The target was a nuclear transport factor 2 family protein from Actinomadura.

Target sequence: MTTANKNLVQQALGELIGTGDVDAFGAFLRDDFVHHRPDATTSTKEEWLANVRAALVPLAGMQVEIEHVLADGDHVVMYSRRRLPDGGPEVAIVDILRVDGGLIAEAWEIIEPVARATANLSWWEPGEN

Starting binder: SETRELAKKLREELKERAKKAKDKEAGAIAIRAFEIVTKNTKLTPEKVKILYRVLKKLIESSN

Computed backbone of the complex, before any changes:
Amino acid sequence: MTTANKNLVQQALGELIGTGDVDAFGAFLRDDFVHHRPDATTSTKEEWLANVRAALVPLAGMQVEIEHVLADGDHVVMYSRRRLPDGGPEVAIVDILRVDGGLIAEAWEIIEPVARATANLSWWEPGEN
Amino acid sequence: SETRELAKKLREELKERAKKAKDKEAGAIAIRAFEIVTKNTKLTPEKVKILYRVLKKLIESSN
Repeated sequence: MTTANKNLVQQALGELIGTGDVDAFGAFLRDDFVHHRPDATTSTKEEWLANVRAALVPLAGMQVEIEHVLADGDHVVMYSRRRLPDGGPEVAIVDILRVDGGLIAEAWEIIEPVARATANLSWWEPGEN
Repeated sequence: SETRELAKKLREELKERAKKAKDKEAGAIAIRAFEIVTKNTKLTPEKVKILYRVLKKLIESSN
């Protein structure tokens, strides 16, 4: 139950990061998937996947270190540290995901710079400085 | 509202737990995640408690 949900989340991330295959990543999401941004706006599945596809270009070779994957009921939290291969600033990311029917139904993602340098963080959130 | 008061109470409990976190950044982002999700999403009190529990686990696993 919670183990299956943790495995699903890890498999979805692994598919995206390991292959860059956004369509394969999309198979882990429900058709009615919603992605929540920190500014209270949302993206549909189609909008989110388009954003992911665009983001993978500047994020080529991104290093992801998963620190924790934890679950309670249908919610999974994943805490990771990520950095670009060019030695840019490390970011800490919390992903909160709700699983429904064996697929990811809803997600929130919070990204914080590990250091205060913001010059290289625009690649995570293009509309923020 | 009842949910807003619950979220305020549980946020303070997360802050107290984060003081003991070995990884202070993990503690800080967990609290901010709780604030952002509970502020910007309509949740039942039950879902607020679930979010509290998973983020508490994150803080405690970072000790």

All structures and binding changes described here were computed predictions, not laboratory measurements.

With L58F, the binder was predicted to hold the target more loosely. Leu58, in the binder's third helix, had packed against His68, Val77 and Tyr79 on the target's sheet. The variant had no reliable pose, so a poor fit of the larger ring could only be inferred. The starting binder remained the working design.

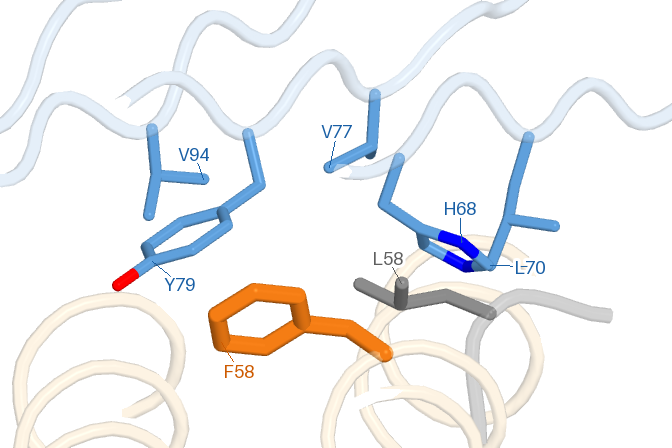
L58F near target His68, Val77 and Tyr79, with the old side chain in gray, the new one in orange and target residues in blue. In every panel, a dashed line is a polar contact in that particular model; the text follows the consensus of the predictions, so the two can differ.

The predicted affinity of the R32M, R53W, L55V variant decreased. In the working design, Arg32 (second helix) and Arg53 (third helix) formed salt bridges with target Glu112 and Asp72, while Leu55 lay against target Ile96. Removing both positive charges may have mattered, but the variant could not be placed with confidence and no mutation was isolated. It was dropped.

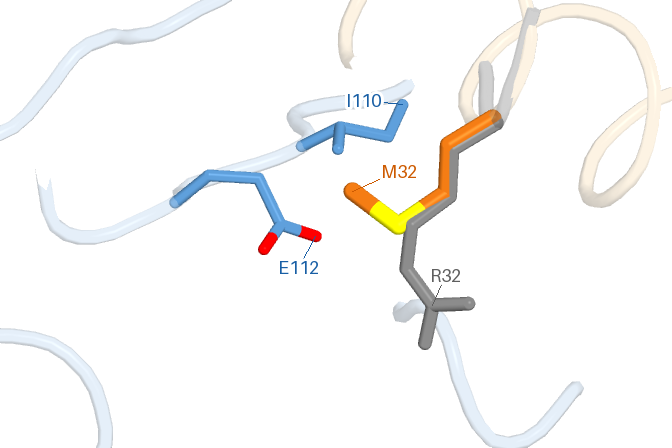
R32M beside target Ile110 and Glu112, with the variant overlaid on the earlier pose.

L51Q, R53Y and L58I together reduced predicted binding. They put a polar group where Leu51 had met target Ile96, removed the charge that paired with target Asp72, and reshaped the side chain facing target His68, Val77 and Tyr79. With the pose uncertain, their effects could not be separated, and none was kept.

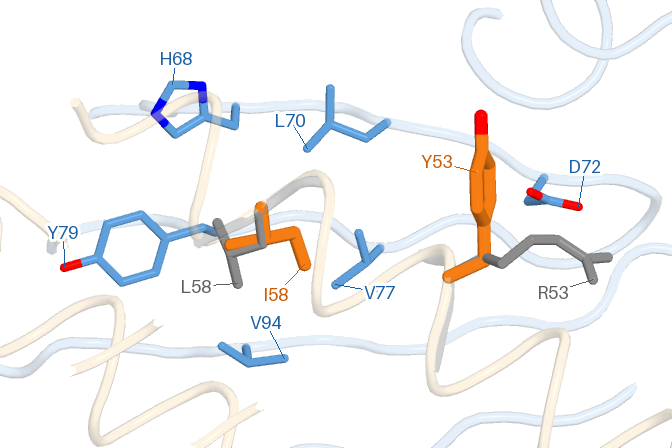
L58I and R53Y near target His68, Asp72 and Tyr79, with the variant overlaid on the earlier pose.

With V54L, the binder was predicted to grip the target much more tightly. Val54, in the third helix, had touched target Asp72 and Val77. Leucine kept these and also reached Leu70, Ala71, His75 and Val76, suggesting that it filled space valine had left open on the sheet. Binder Glu25 and Ile50 gained packing on target Val114 and Asp72, respectively, though Leu55 left target Ile96. This became the working design.

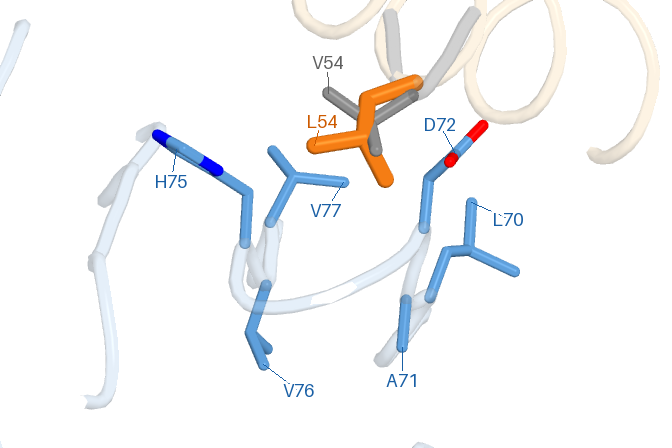
V54L among target Leu70, Ala71, Asp72, His75, Val76 and Val77.

The I29W variant's predicted affinity fell sharply. Ile29, in the second helix, had nestled among target Tyr79, Ala92, Ile93, Val94, Ile110 and Glu112. No dependable pose emerged, but such an enclosed site probably lacked room for a bulky aromatic ring. Isoleucine stayed.

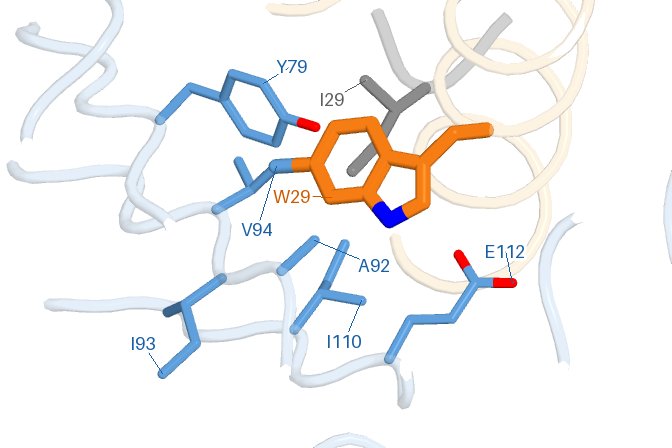
I29W surrounded by target Tyr79, Ala92, Ile93, Val94, Ile110 and Glu112.

What V37H did to predicted binding was reduce it. Val37, in the second helix, had rested on target Trp108. Histidine still did, and added packing on target Ile110 and a hydrogen bond to the backbone of Glu109. However, binder Thr41 lost both its hydrogen bond and its packing with Trp108, and Ile50 left target Asp72. These losses may have outweighed the gains, and the mutation was discarded.

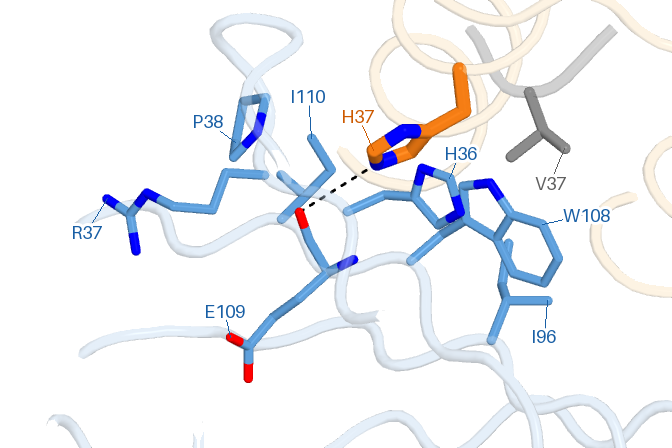
V37H beside target Trp108, Glu109 and Ile110.

N40S gave a binder predicted to bind more tightly. Asn40, at the end of the second helix, had hydrogen-bonded to the backbone of target Pro38 and packed on target Ala40. Serine kept only the packing. Elsewhere, binder Leu55 met target Val77, while Lys57 lost its salt bridge to target Asp72. The contacts did not readily explain the gain. N40S joined V54L in the working design.

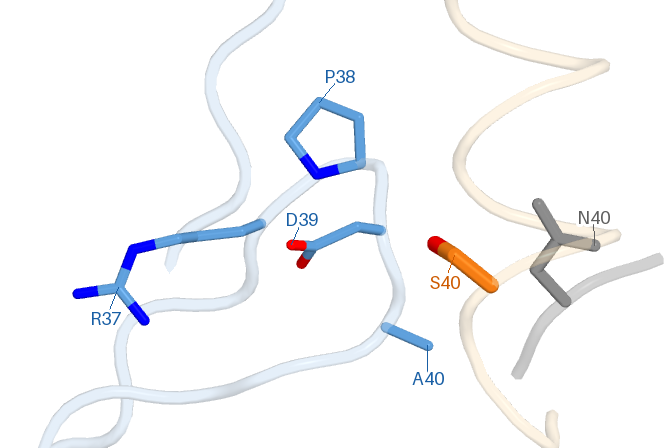
N40S next to target Arg37, Pro38, Asp39 and Ala40.

For the R4Y, K15W, L58N variant, predicted affinity dropped steeply. Arg4 and Lys15, in the first helix, had no lasting contact with the target, whereas Leu58 now lay against target His68, Leu70 and Tyr79. Polar asparagine would be a poor match for that largely nonpolar patch, but the pose was unresolved and any of the mutations could have contributed. All were dropped.

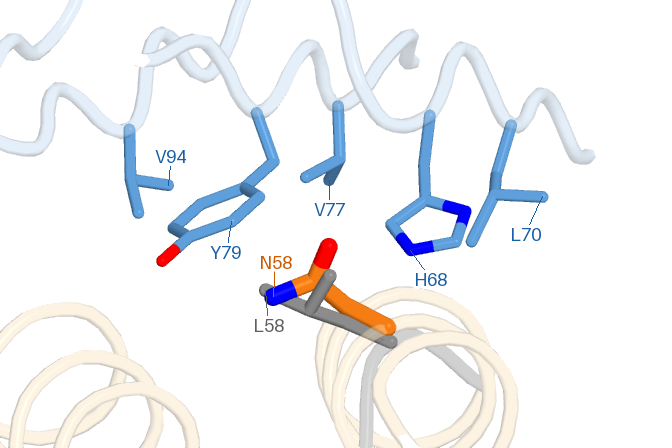
L58N near target His68, Leu70 and Tyr79.

Combining R11Y, A33F and R53K greatly reduced predicted binding. Position 11, in the first helix, made no stable target contact before or after. In the second helix, Phe33 extended alanine's packing on target Val94 and Ile110 to Ile96, Trp108 and Glu109. Lys53 only grazed target Asp72, with which arginine had formed a salt bridge, and binder Thr41 again came away from Trp108. Despite its broader packing at position 33, the variant was set aside.

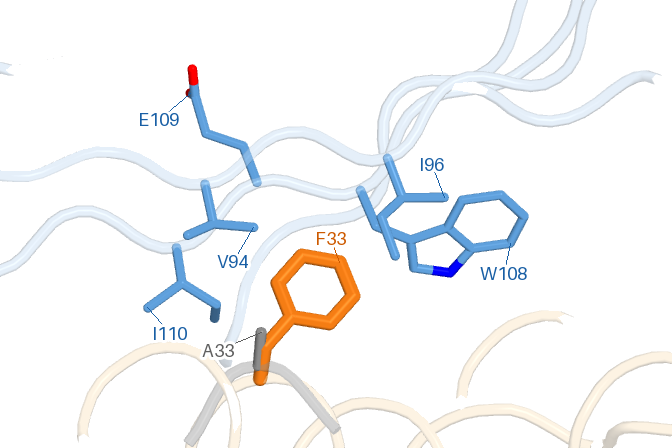
A33F against target Val94, Ile96, Trp108, Glu109 and Ile110.

With R11Y alone, the binder was predicted to hold the target far more loosely. Neither side chain touched the target consistently. Binder Thr41 lost its hydrogen bond to target Trp108 as Ser40 gained one, Ala33 left target Val94, and Lys57 lost its bond to the backbone of target Ala71. The effect was presumably indirect, and it meant that the previous variant's decline could not be pinned on A33F or R53K. Arg11 was retained.

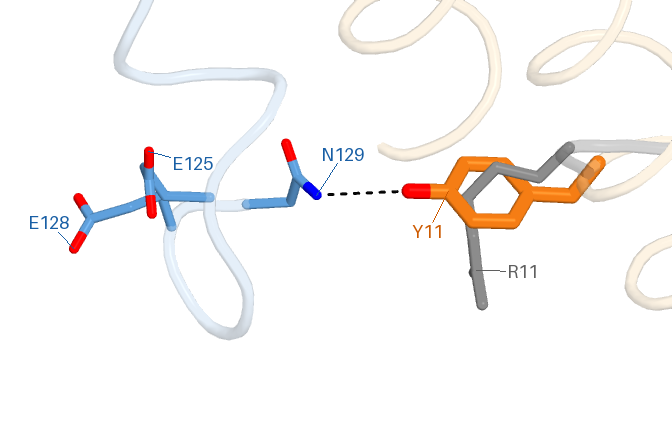
R11Y with target Glu125, Glu128 and Asn129.

The L54H, K57E, L58E variant's predicted affinity decreased markedly. Both leucines had packed on the target's sheet around Leu70, and Lys57 had hydrogen-bonded to the backbone of target Ala71. Replacing that face of the third helix with polar and acidic groups, close to target Asp72, was plausibly costly. No trustworthy pose was available to show which change mattered, and the working design stood.

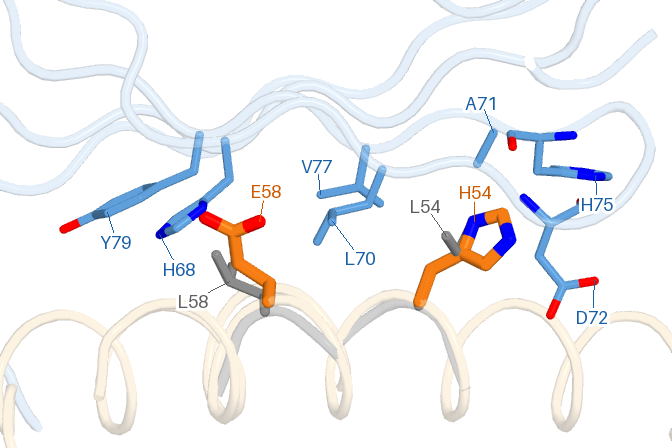
L54H and L58E near target His68, Leu70, Asp72 and Tyr79, with the variant overlaid on the earlier pose.

R4Y by itself reduced predicted binding. Position 4 had no persistent target contact with either side chain. Binder Ala28 gained packing on target Ala117, while Ala33 left target Val94 and Lys57 lost its bond to target Ala71. The link to position 4 was unclear, but R4Y may have contributed to the earlier decline with K15W and L58N. It was not adopted.

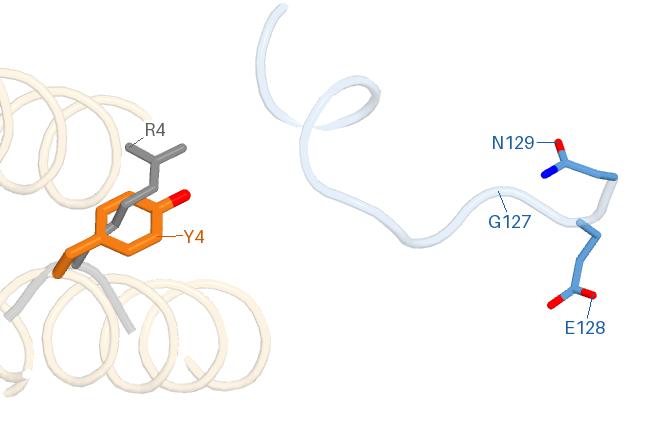
R4Y with target Gly127, Glu128 and Asn129.

With K15R, A28H and I29F, the binder was predicted to bind much more weakly. Lys15 had been clear of the target, Ala28 had lain against Leu121 in a target helix, and Ile29 had occupied the site between target Tyr79, Val94 and Ile110. As with I29W, an aromatic at position 29 came with an uncertain pose. Crowding would fit both results, though His28 or Arg15 could also have been responsible here. The variant was dropped.

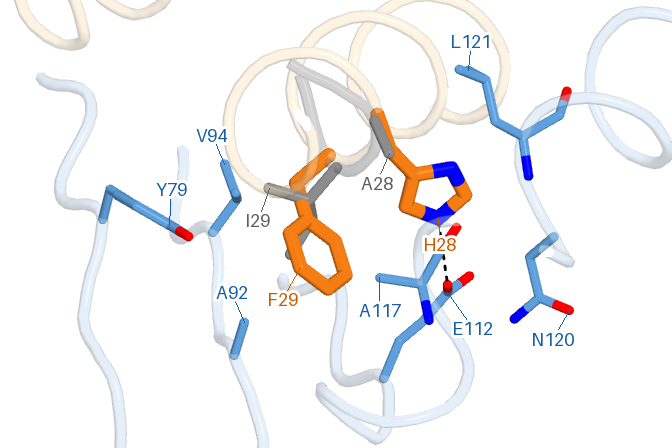
I29F and A28H near target Tyr79, Val94, Glu112 and Leu121.

The predicted affinity of L58F, now on the design carrying V54L and N40S, decreased greatly. Leucine's packing against target His68, Leu70 and Tyr79 again gave way to an unreliable pose, suggesting that those two mutations had not made room for the ring. Leu58 stayed.

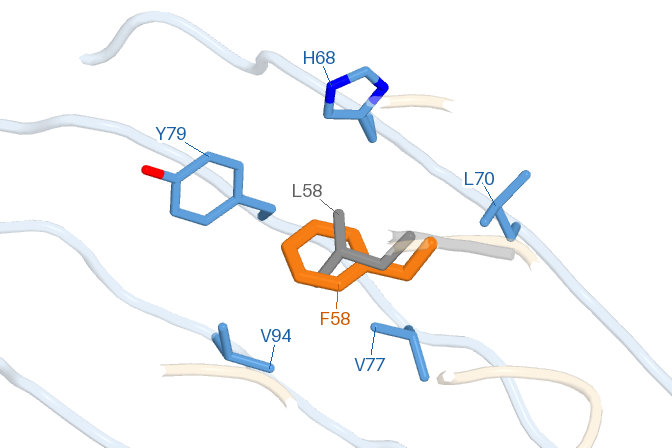
L58F beside target His68, Leu70, Val77 and Tyr79.

What R11K, K57Q and L58F did together was strongly reduce predicted binding. Arg11 had no regular target partner, Lys57 had bonded to the backbone of target Ala71, and Leu58 had packed beside target Tyr79. The variant could not be positioned reliably. Since L58F alone had caused a large drop, little could be learned about the other two mutations, and none was carried forward.

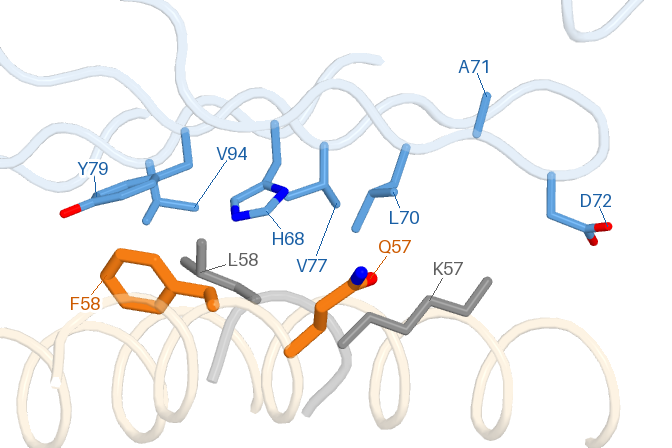
L58F and K57Q near target His68, Leu70, Ala71, Asp72 and Tyr79.

With E25Q, A26V and I31T, all in the second helix, the binder was predicted to bind more tightly. Gln25 kept glutamate's packing on target Val114 without the negative charge. Val26 offered a larger nonpolar surface to target Tyr79, which alanine had also touched, and Thr31 brushed target Trp124 where isoleucine had made no steady contact. Binder Lys57 regained its salt bridge with target Asp72, although Asp23 came near the like-charged target Glu67 and Leu55 left target Val77. No single mutation could be credited, and all three entered the working design.

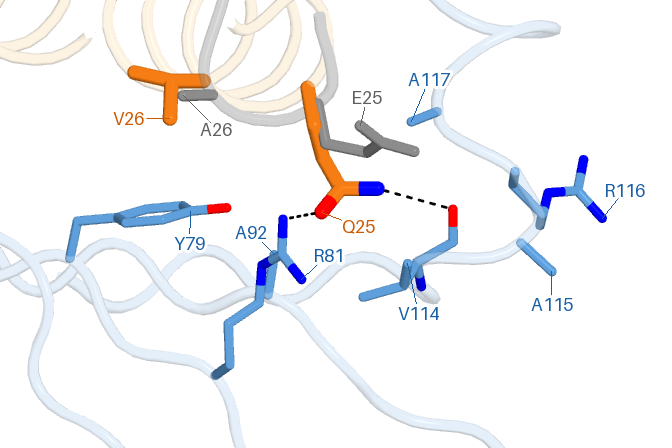
E25Q and A26V near target Tyr79, Arg81, Ala92 and Val114.

The K57D variant's predicted affinity was roughly maintained. Lys57 had supplied both the hydrogen bond to target Ala71 and the salt bridge to Asp72, while aspartate merely skimmed target Leu70. Binder Lys47 and Leu55 picked up packing on target His75 and Val77, respectively. Either this compensated or the lysine's polar contacts counted for little. The working design kept Lys57.

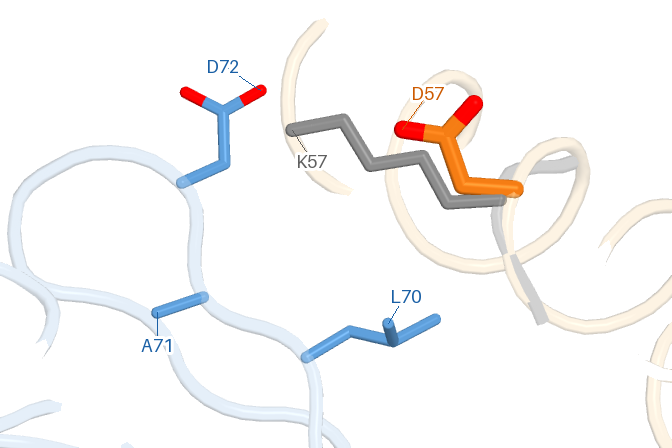
K57D beside target Leu70, Ala71 and Asp72.

L58F, made on this updated working design, greatly reduced predicted binding. Leu58 had still been seated against target His68, Leu70 and Tyr79, and phenylalanine once more left the pose in doubt. The same direction on three backgrounds pointed to a mismatch at the site itself. The mutation was discarded.

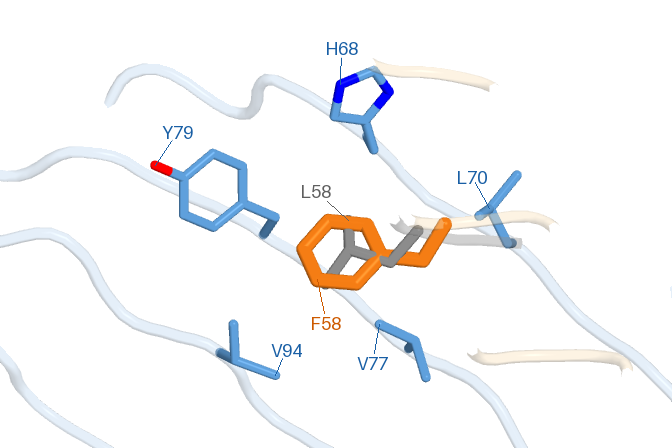
L58F among target His68, Leu70, Tyr79 and Val94.

With K24V, the binder was predicted to bind about as tightly as the working design. Lys24, at the start of the second helix, had leaned on target Leu121, and the shorter valine made no lasting contact. That peripheral packing apparently added little. Lys24 was left in place.

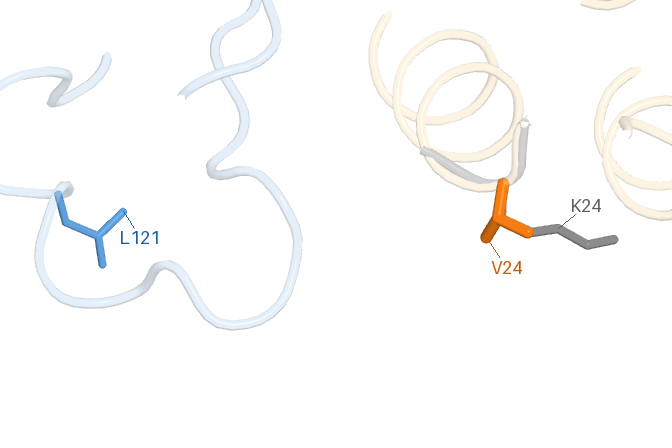
K24V next to target Leu121.

The best design overall carried E25Q, A26V, I31T, N40S and V54L. It had a confidently modelled interface and was predicted to bind far better than the starting binder.

Final binder: SETRELAKKLREELKERAKKAKDKQVGAIATRAFEIVTKSTKLTPEKVKILYRLLKKLIESSN

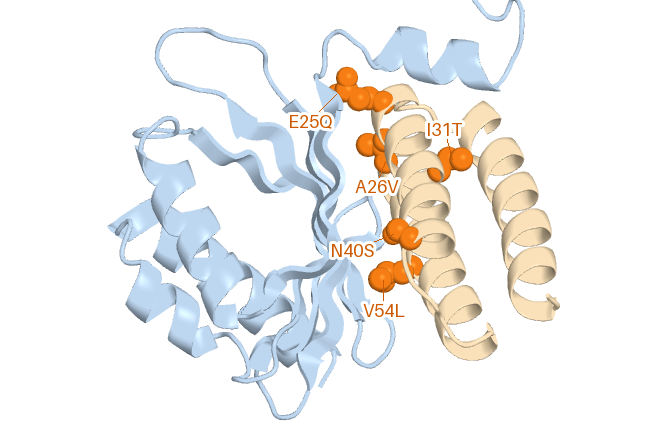
The final complex, with the target in pale blue, the binder in pale orange and side chains that differ from the start as orange spheres.

The predictions favored a binder that laid medium-sized aliphatic side chains from two helices against the target's sheet. Ile29 suited the enclosed site around target Tyr79, Val94 and Ile110. Leu54, the largest gain traced to one mutation, reached across target Ala71, Asp72, His75, Val76 and Val77, and Leu58 covered target His68, Leu70 and Tyr79. Aromatics at 29 or 58 were disfavored, as was every variant with a polar residue at 54 or 58, though those all carried other mutations.

Around this core, the predictions favored Val37 and Thr41 against target Trp108, serine over asparagine at 40, and Gln25, Val26 and Thr31 as a set. Arg32 and Arg53 kept salt bridges to target Glu112 and Asp72, but their value was never tested alone. Lys24 and Lys57 could each be replaced with little predicted effect. Tyrosine in place of Arg4 or Arg11 was best avoided, even though neither position steadily touched the target, and added contacts such as those of His37 did not ensure better predicted binding.